Student: The target is bovine mitochondrial adrenodoxin: SSSEDKITVHFINRDGETLTTKGKIGDSLLDVVVQNNLDIDGFGACEGTLACSTCHLIFEQHIFEKLEAITDEENDMLDLAYGLTDRSRLGCQICLTKAMDNMTVRVPDAVSDARESIDMGMNSSKIE

The starting antibody Fv, with each chain numbered sequentially, is: VH: QVQLQQSGPRLVRPSQTLSLTCAISGDSISSDRVYWSWIRQSPSRGLEWLGRTRVGDKLRNDYAVSVKSRITVNPDTSRNQFTLQLNSVTPEDTALYYCARETPPGKRSRSYYFDYWGQGTLVTVSS VL: QSALTQPASVSGSPGQSITISCTGTSSVNLARVSVNWYQQHPDKAPKVLLYEDSKRPSGVSSRFSGSKSGNTASLTISGLQAEDQADYHCSSEAISRRTVFGGGTKLTVL

In silico complex, binder last:
Amino acid sequence: SSSEDKITVHFINRDGETLTTKGKIGDSLLDVVVQNNLDIDGFGACEGTLACSTCHLIFEQHIFEKLEAITDEENDMLDLAYGLTDRSRLGCQICLTKAMDNMTVRVPDAVSDARESIDMGMNSSKIE
Amino acid sequence: QVQLQQSGPRLVRPSQTLSLTCAISGDSISSDRVYWSWIRQSPSRGLEWLGRTRVGDKLRNDYAVSVKSRITVNPDTSRNQFTLQLNSVTPEDTALYYCARETPPGKRSRSYYFDYWGQGTLVTVSS
Amino acid sequence: QSALTQPASVSGSPGQSITISCTGTSSVNLARVSVNWYQQHPDKAPKVLLYEDSKRPSGVSSRFSGSKSGNTASLTISGLQAEDQADYHCSSEAISRRTVFGGGTKLTVL
């Protein structure tokens, strides 16, 4: 309930602007974006249900190495993300810890039509 | 050391069911973040992943599209083994069949690889 | 017509370097996914040679290296030796984590 329960997070938005806000330890990064009305276009469209990849964030290496192991379910959805990197996770699955204070996360570059070619039904049927 | 020992018939008639068993030693079929897979190999198609099972906290099976209508991979936790059933076989299913353990190379890895393989079972489908 | 394209064969002399390519098809973009490489000697099961594009498991010689540029991954074998004569397979993941393999490359050491 005090400032000790909150940490600072820096979001680098697609346009290069840094959005700095505070989040409560235990909240997901999606919760932080929604609760603070951060202006990240299209972020979290499925509201954390693992039905989309729009909460994709890119972490600093030293933070990424200490995140909880990815579940297969998150991994499946993350595979569909635009701009995937080796430090990528879905923000709805990452809950704030004290070690994350002052971390910087990057929102992937603007979504293009790349996901149009990845139709979960059609593309799966053509891969043998 | 993990070892995968395969067993099952080497000759199957067309339209019948191909059944193979893979016994696991040195690991548990219920190990966390581990899949148990079947892969086959033929001169015409090379290596072909068929399907897999993960027991873990939540059972998950994934099958290749090409065989999805005919394949079942079943874990047997009491015997620490898993089976392949491939229904309605044709001569096109003649191949060398492998079981394999599929695991991430590191705790944070998003990708999986096949780190242990069975010895292989050549299955011929003919009259 | 594998999801991943490899040359059917390559050859080299002892001591030389050779490169085996693995290219994604229209349905698989290797820039988005990790590539693994497997070595298979005659009458043996494959064994992992490289994972996550370029990483070597313990016990794999540094003569084996991997790289990836865009939709093409490459396995390079330097200081070619007779025991390198084998089949080499690339693999990656299609949608929903379904594994796909290349057609395989037979390496002959002359």

Tutor: All structures and binding effects here are predictions, not measurements, and may be mistaken.

Student: With heavy-chain Arg108→Ala, does the binder become less sticky toward the target?

Tutor: No, it is predicted to become stickier, and it becomes the template for further substitutions. The starting design has no reliable docking position, whereas Ala108 in CDR-H3 rests against target Phe64 and Glu65. A small side chain probably fits this helix better than a long arginine.

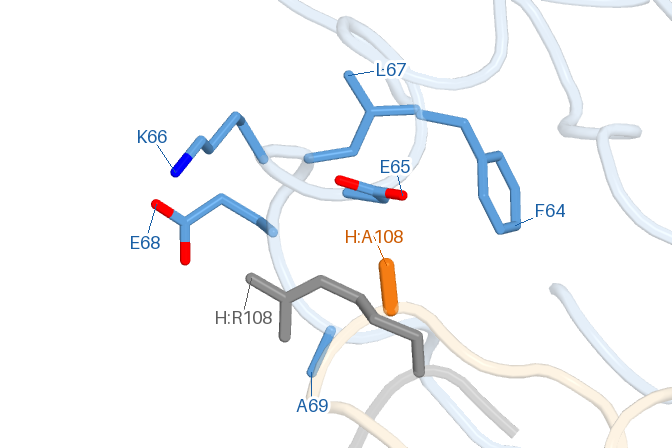
Heavy-chain Arg108→Ala beside target Phe64 through Ala69, with the old side chain gray, the new one orange and target residues blue. These views use one predicted model apiece and draw its polar contacts as dashes; the text goes by what most predictions agree on, which may be fewer bonds.

Student: How does heavy-chain Ser111→Tyr/light-chain Ile95→Arg alter the interaction?

Tutor: It leaves the predicted strength about the same, so the template stays. Both positions go from no steady contact to grazing the target, Tyr111 at Leu84 and Arg95 at Asp79. The binder shifts, gaining a hydrogen bond to target Asp119 but losing a salt bridge to Asp79.

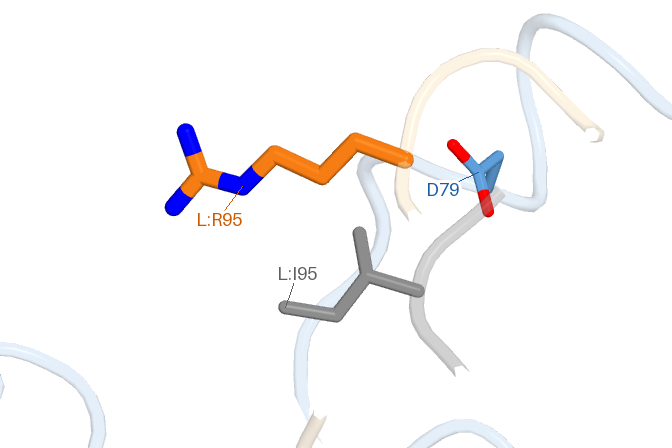
Light-chain Ile95→Arg with target Asp79.

Student: Does heavy-chain Gly106→Arg with light-chain Ala31→Arg/Ala94→Gly make a better binder?

Tutor: No, a far worse one is predicted, and we keep the template. None of the original residues steadily touches the target, yet the variant no longer docks convincingly. Contacts don't explain why.

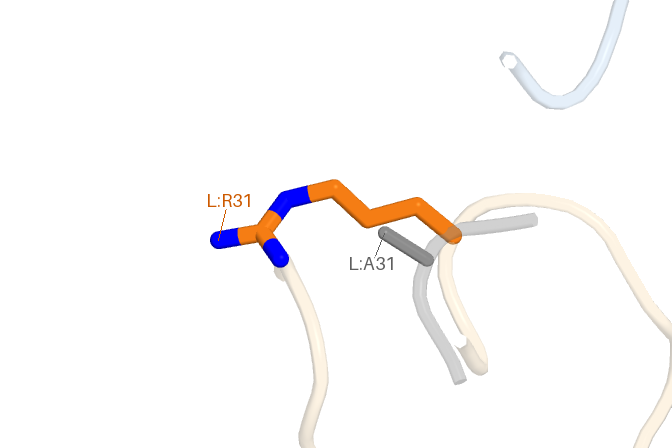
Light-chain Ala31→Arg, with the old binder overlaid on the new pose and no target residue nearby.

Student: True or false: heavy-chain Lys107→Phe with light-chain Ser26→Asn/Arg32→Leu would outperform the template.

Tutor: False, it is expected to underperform badly and is dropped. In the template, Lys107 skims target residues 65–69, Ser26 brushes target Ser125, and Arg32 shares a backbone hydrogen bond with target Asp86. The variant has no dependable pose. Removing two positive charges near an acidic surface may be responsible.

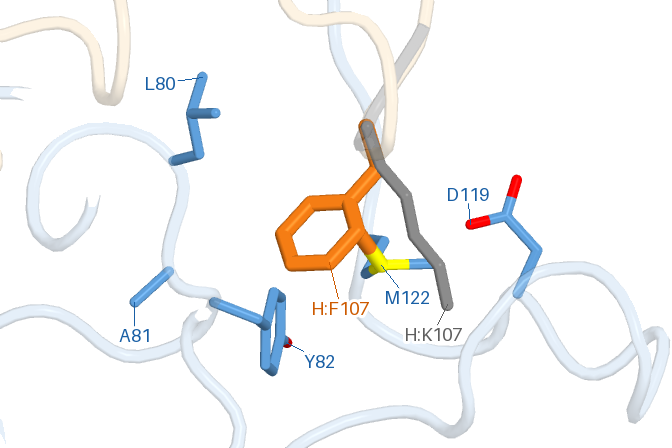
Heavy-chain Lys107→Phe, overlaid on the new pose, with target Leu80, Ala81, Tyr82, Asp119 and Met122.

Student: Heavy-chain Leu59→Pro/light-chain Ser96→Gly would impair recognition. True?

Tutor: Not true; modelled recognition stays roughly steady, and the template stands. Position 59 has no steady contact either way, while position 96 trades a faint touch on target Asp79 for one on Met122. The shifted binder gains a hydrogen bond to target Ile70 and loses a salt bridge to Asp76.

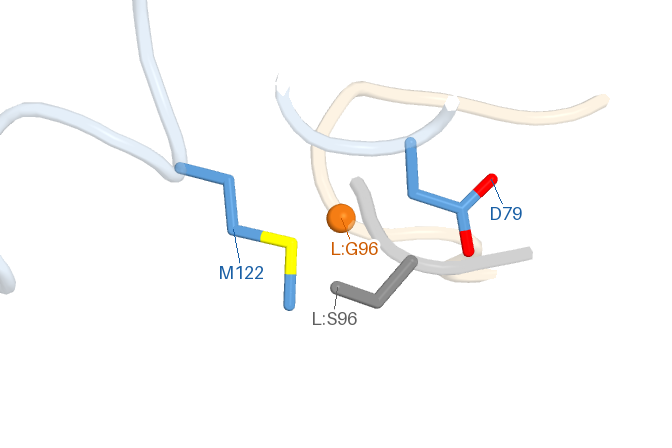
Light-chain Ser96→Gly with target Asp79 and Met122.

Student: Does light-chain Val33→His/Ser96→Lys leave affinity intact?

Tutor: No, predicted affinity actually increases greatly, and both join the template. Val33 has no steady contact and Ser96 only grazes target Asp79. After a shift in pose, His33 and the backbone of Lys96 both hydrogen-bond to that aspartate. Holding it from two loops plausibly helps, though this step cannot divide the credit.

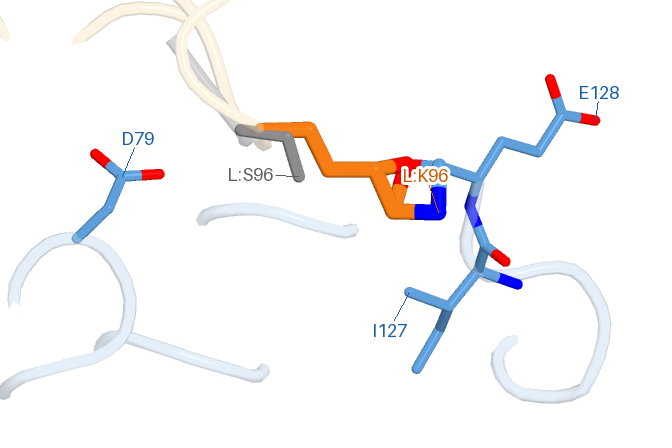
Light-chain Ser96→Lys, overlaid on the new pose, with target Asp79, Ile127 and Glu128.

Student: With heavy-chain Gly106→Arg and light-chain Ala31→Arg/Asp53→Ser, is the binder less sticky?

Tutor: No, it is computed to be stickier, and all three carry forward. Arg106 now brushes target Glu65, and Arg31, like the alanine, only skims target Leu84 and Thr85, adding Asp86. Ser53 makes no steady contact but removes a negative charge beside target Asp86, which may relieve repulsion. Light-chain Arg32 also gains a salt bridge to target Asp119. No single substitution is isolated.

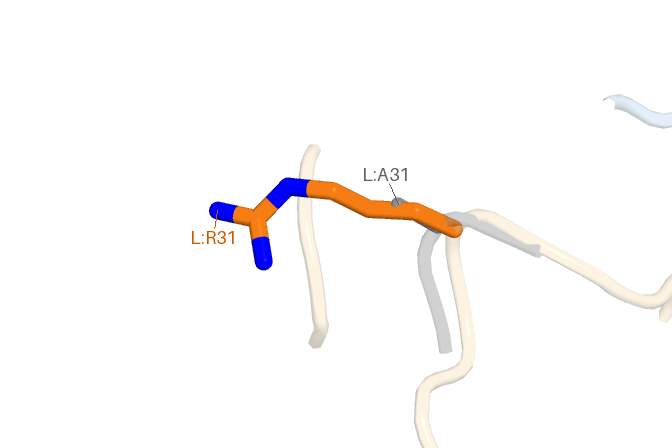
Light-chain Ala31→Arg, with no target residue close enough to draw.

Student: How does heavy-chain Ser111→Gly alter the interaction?

Tutor: The predicted interaction is greatly diminished, so serine stays. Neither residue steadily contacts the target, but the pose moves and neighboring heavy-chain Arg110 loses its hold on target Phe64 and Asn75. Glycine may make CDR-H3 too flexible, which would fit the earlier tolerance of tyrosine.

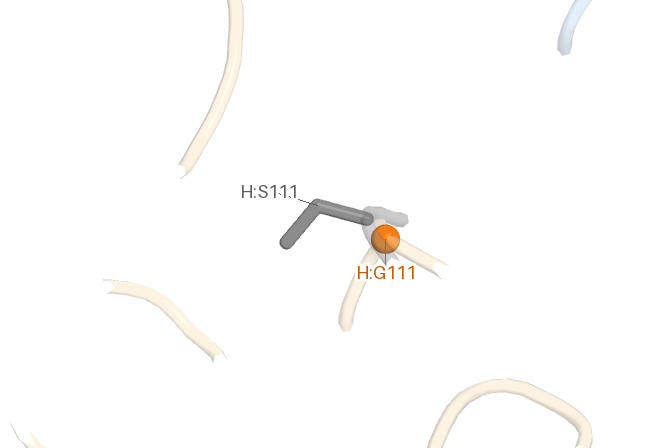
Heavy-chain Ser111→Gly, with no target residue close enough to draw.

Student: Does light-chain His33→Arg make this a better binder?

Tutor: No, a much worse one by prediction, so histidine stays. Its hydrogen bond to target Asp79 becomes a salt bridge, but arginine also brings positive charge near target Lys126, and the pose shifts. The longer, charged side chain seems to suit this spot poorly.

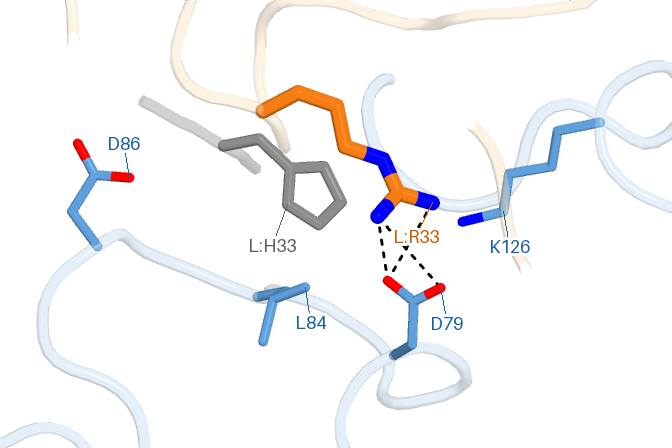
Light-chain His33→Arg with target Asp79, Leu84, Asp86 and Lys126.

Student: True or false: heavy-chain Arg54→Tyr/light-chain Ser26→Gln would outperform the template.

Tutor: False, a near tie is predicted, and neither is kept. Tyr54 merely grazes target Asp72, where arginine forms a salt bridge, and position 26 moves its faint contact from target Gly121 to Ile118. A new salt bridge from light-chain Lys96 to target Asp119 may compensate.

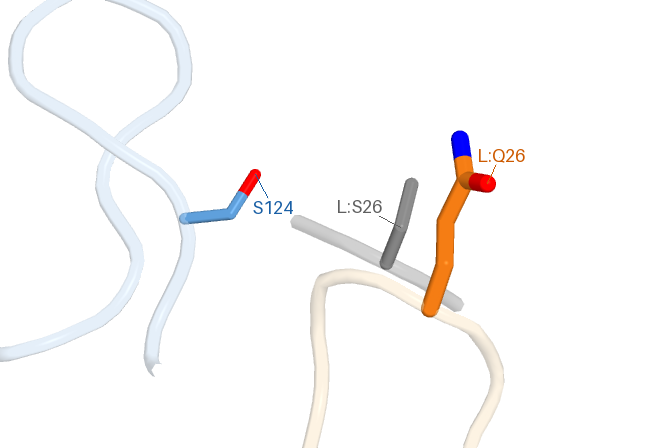
Light-chain Ser26→Gln with target Ser124.

Student: Light-chain Ser26→Gln/Ser34→Lys/Arg97→Thr would impair recognition. True?

Tutor: True, modelled recognition is severely impaired, with no trustworthy pose, so the template remains. There, Ser26 brushes target Gly121, the Ser34 backbone hydrogen-bonds to target Asp86, and Arg97 forms salt bridges with target Asp72 and Asp76. Short, neutral threonine cannot replace those bridges, although the other substitutions may contribute.

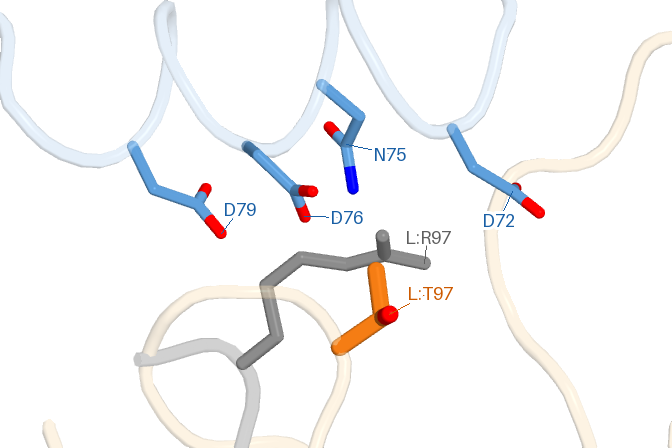
Light-chain Arg97→Thr with target Asp72, Asn75, Asp76 and Asp79.

Student: Does light-chain Arg97→Tyr alone leave affinity intact?

Tutor: No, predicted affinity drops, and arginine is retained. Tyrosine leaves the acidic helix and hydrogen-bonds to the target backbone at Ser124, Ser125 and Ile127. These bonds apparently don't repay the lost charge pairing.

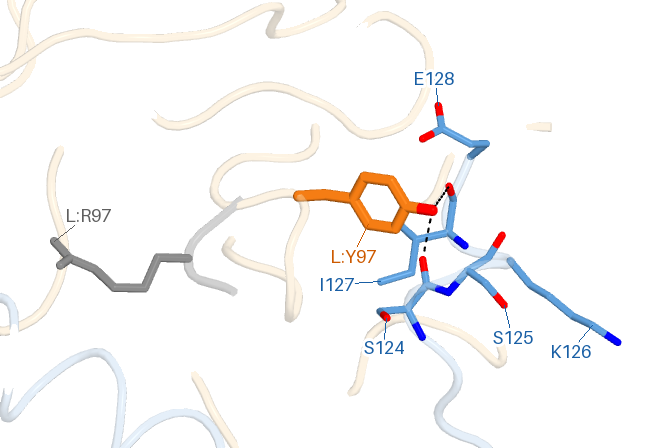
Light-chain Arg97→Tyr, overlaid on the new pose, with target Ser124 through Glu128.

Student: With light-chain Ser27→Thr, does the binder become less sticky?

Tutor: No, it is expected to be about equally sticky, so the template holds. Serine skims target Met120 and Gly121, while threonine lies against Ser124. Any gain may be offset as heavy-chain Arg110 loses contact with target Phe64 and Arg89.

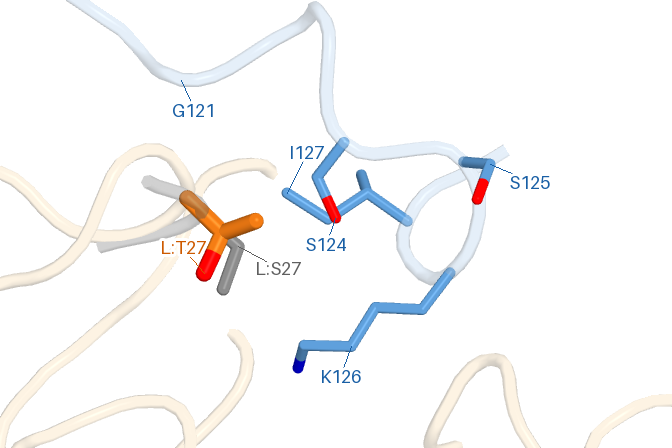
Light-chain Ser27→Thr with target Gly121 and Ser124 through Ile127.

Student: How does heavy-chain Tyr35→His/light-chain Arg98→Glu alter the interaction?

Tutor: Its computed strength is essentially unaltered, and neither is adopted. Histidine preserves tyrosine's hydrogen bond to target Asp72. Glu98 forms a salt bridge with target Lys126, which arginine only brushes, but light-chain Arg97 loses its bridge to target Asp72, perhaps cancelling the benefit.

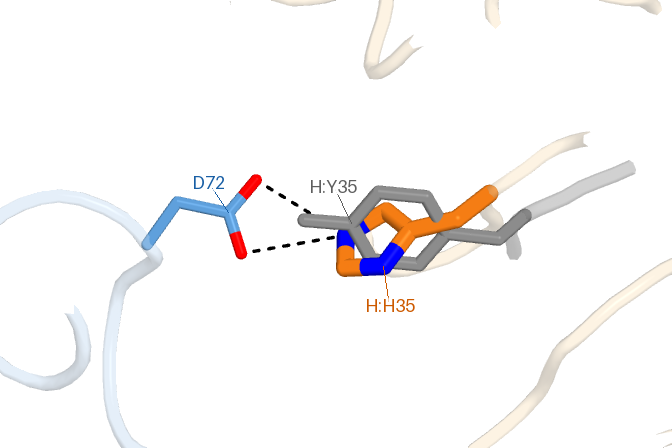
Heavy-chain Tyr35→His with target Asp72.

Student: Does heavy-chain Arg106→Asn with light-chain Arg32→Trp/Arg97→Lys make a better binder?

Tutor: No, the prediction is far worse, so it is set aside. The pose shifts, and Asn106 sits more closely on target Glu65. Trp32 lies against target Thr85 and Glu128, giving up arginine's bonds to Asp79, Ala81 and Asp119. Lys97 bridges target Asp76 and Asp79 but no longer Asp72. Losing the Arg32 network is a plausible cause, though not an isolated one.

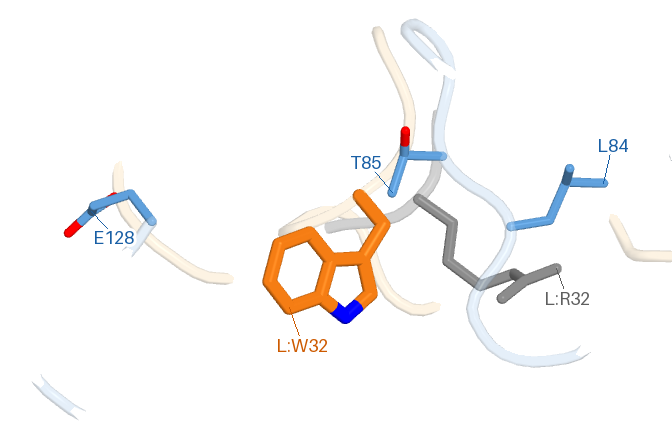
Light-chain Arg32→Trp, overlaid on the new pose, with target Leu84, Thr85 and Glu128.

Student: True or false: light-chain Lys96→Val would outperform the template.

Tutor: False, they are predicted to roughly tie, and lysine stays. Valine loses the salt bridge to target Glu128 but keeps the backbone hydrogen bond to Asp79. The lysine side chain thus looks dispensable, hinting that light-chain His33 matters more in their joint gain.

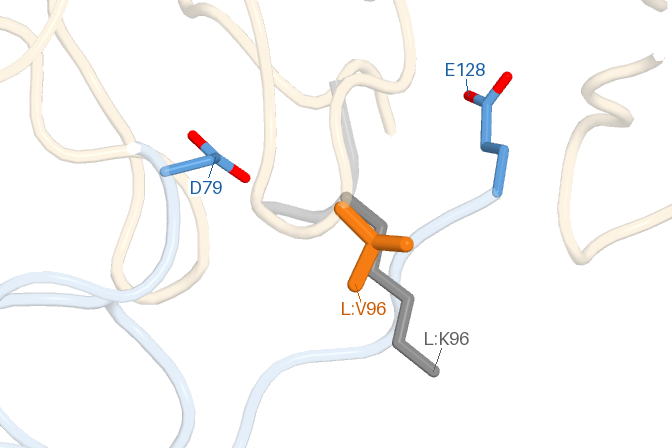
Light-chain Lys96→Val with target Asp79 and Glu128.

Student: Which design is best overall?

Tutor: The one with heavy-chain Gly106→Arg/Arg108→Ala and light-chain Ala31→Arg/Val33→His/Asp53→Ser/Ser96→Lys. It has a confidently modelled interface and is predicted to bind far better than the start: VH: QVQLQQSGPRLVRPSQTLSLTCAISGDSISSDRVYWSWIRQSPSRGLEWLGRTRVGDKLRNDYAVSVKSRITVNPDTSRNQFTLQLNSVTPEDTALYYCARETPPRKASRSYYFDYWGQGTLVTVSS VL: QSALTQPASVSGSPGQSITISCTGTSSVNLRRHSVNWYQQHPDKAPKVLLYESSKRPSGVSSRFSGSKSGNTASLTISGLQAEDQADYHCSSEAIKRRTVFGGGTKLTVL

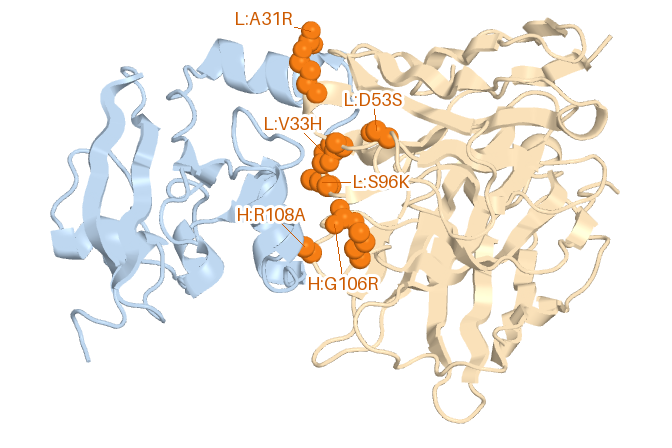
The whole complex, with the target pale blue, the binder pale orange and side chains that differ from the start as orange spheres.

Student: What does this target want from a binder?

Tutor: The predictions favor well-placed positive charges and hydrogen-bond donors facing its aspartates. Target Asp72 and Asp76 pair with light-chain Arg97, supported by heavy-chain Tyr35, Arg54 and Arg60. Target Asp79 suits a compact donor, light-chain His33, while light-chain Arg32 reaches target Asp119. In the heavy chain, a small residue at 108 fits beside target Glu65, and the long Arg110 lies against target Phe64, Ile70, Leu78 and Leu84.

They disfavor glycine at heavy-chain 111, replacing light-chain Arg97 and, less certainly, replacing light-chain Arg32 or leaving an acid near target Asp86. Positive charge must also fit its site: arginine is best avoided at heavy-chain 108 and light-chain 33.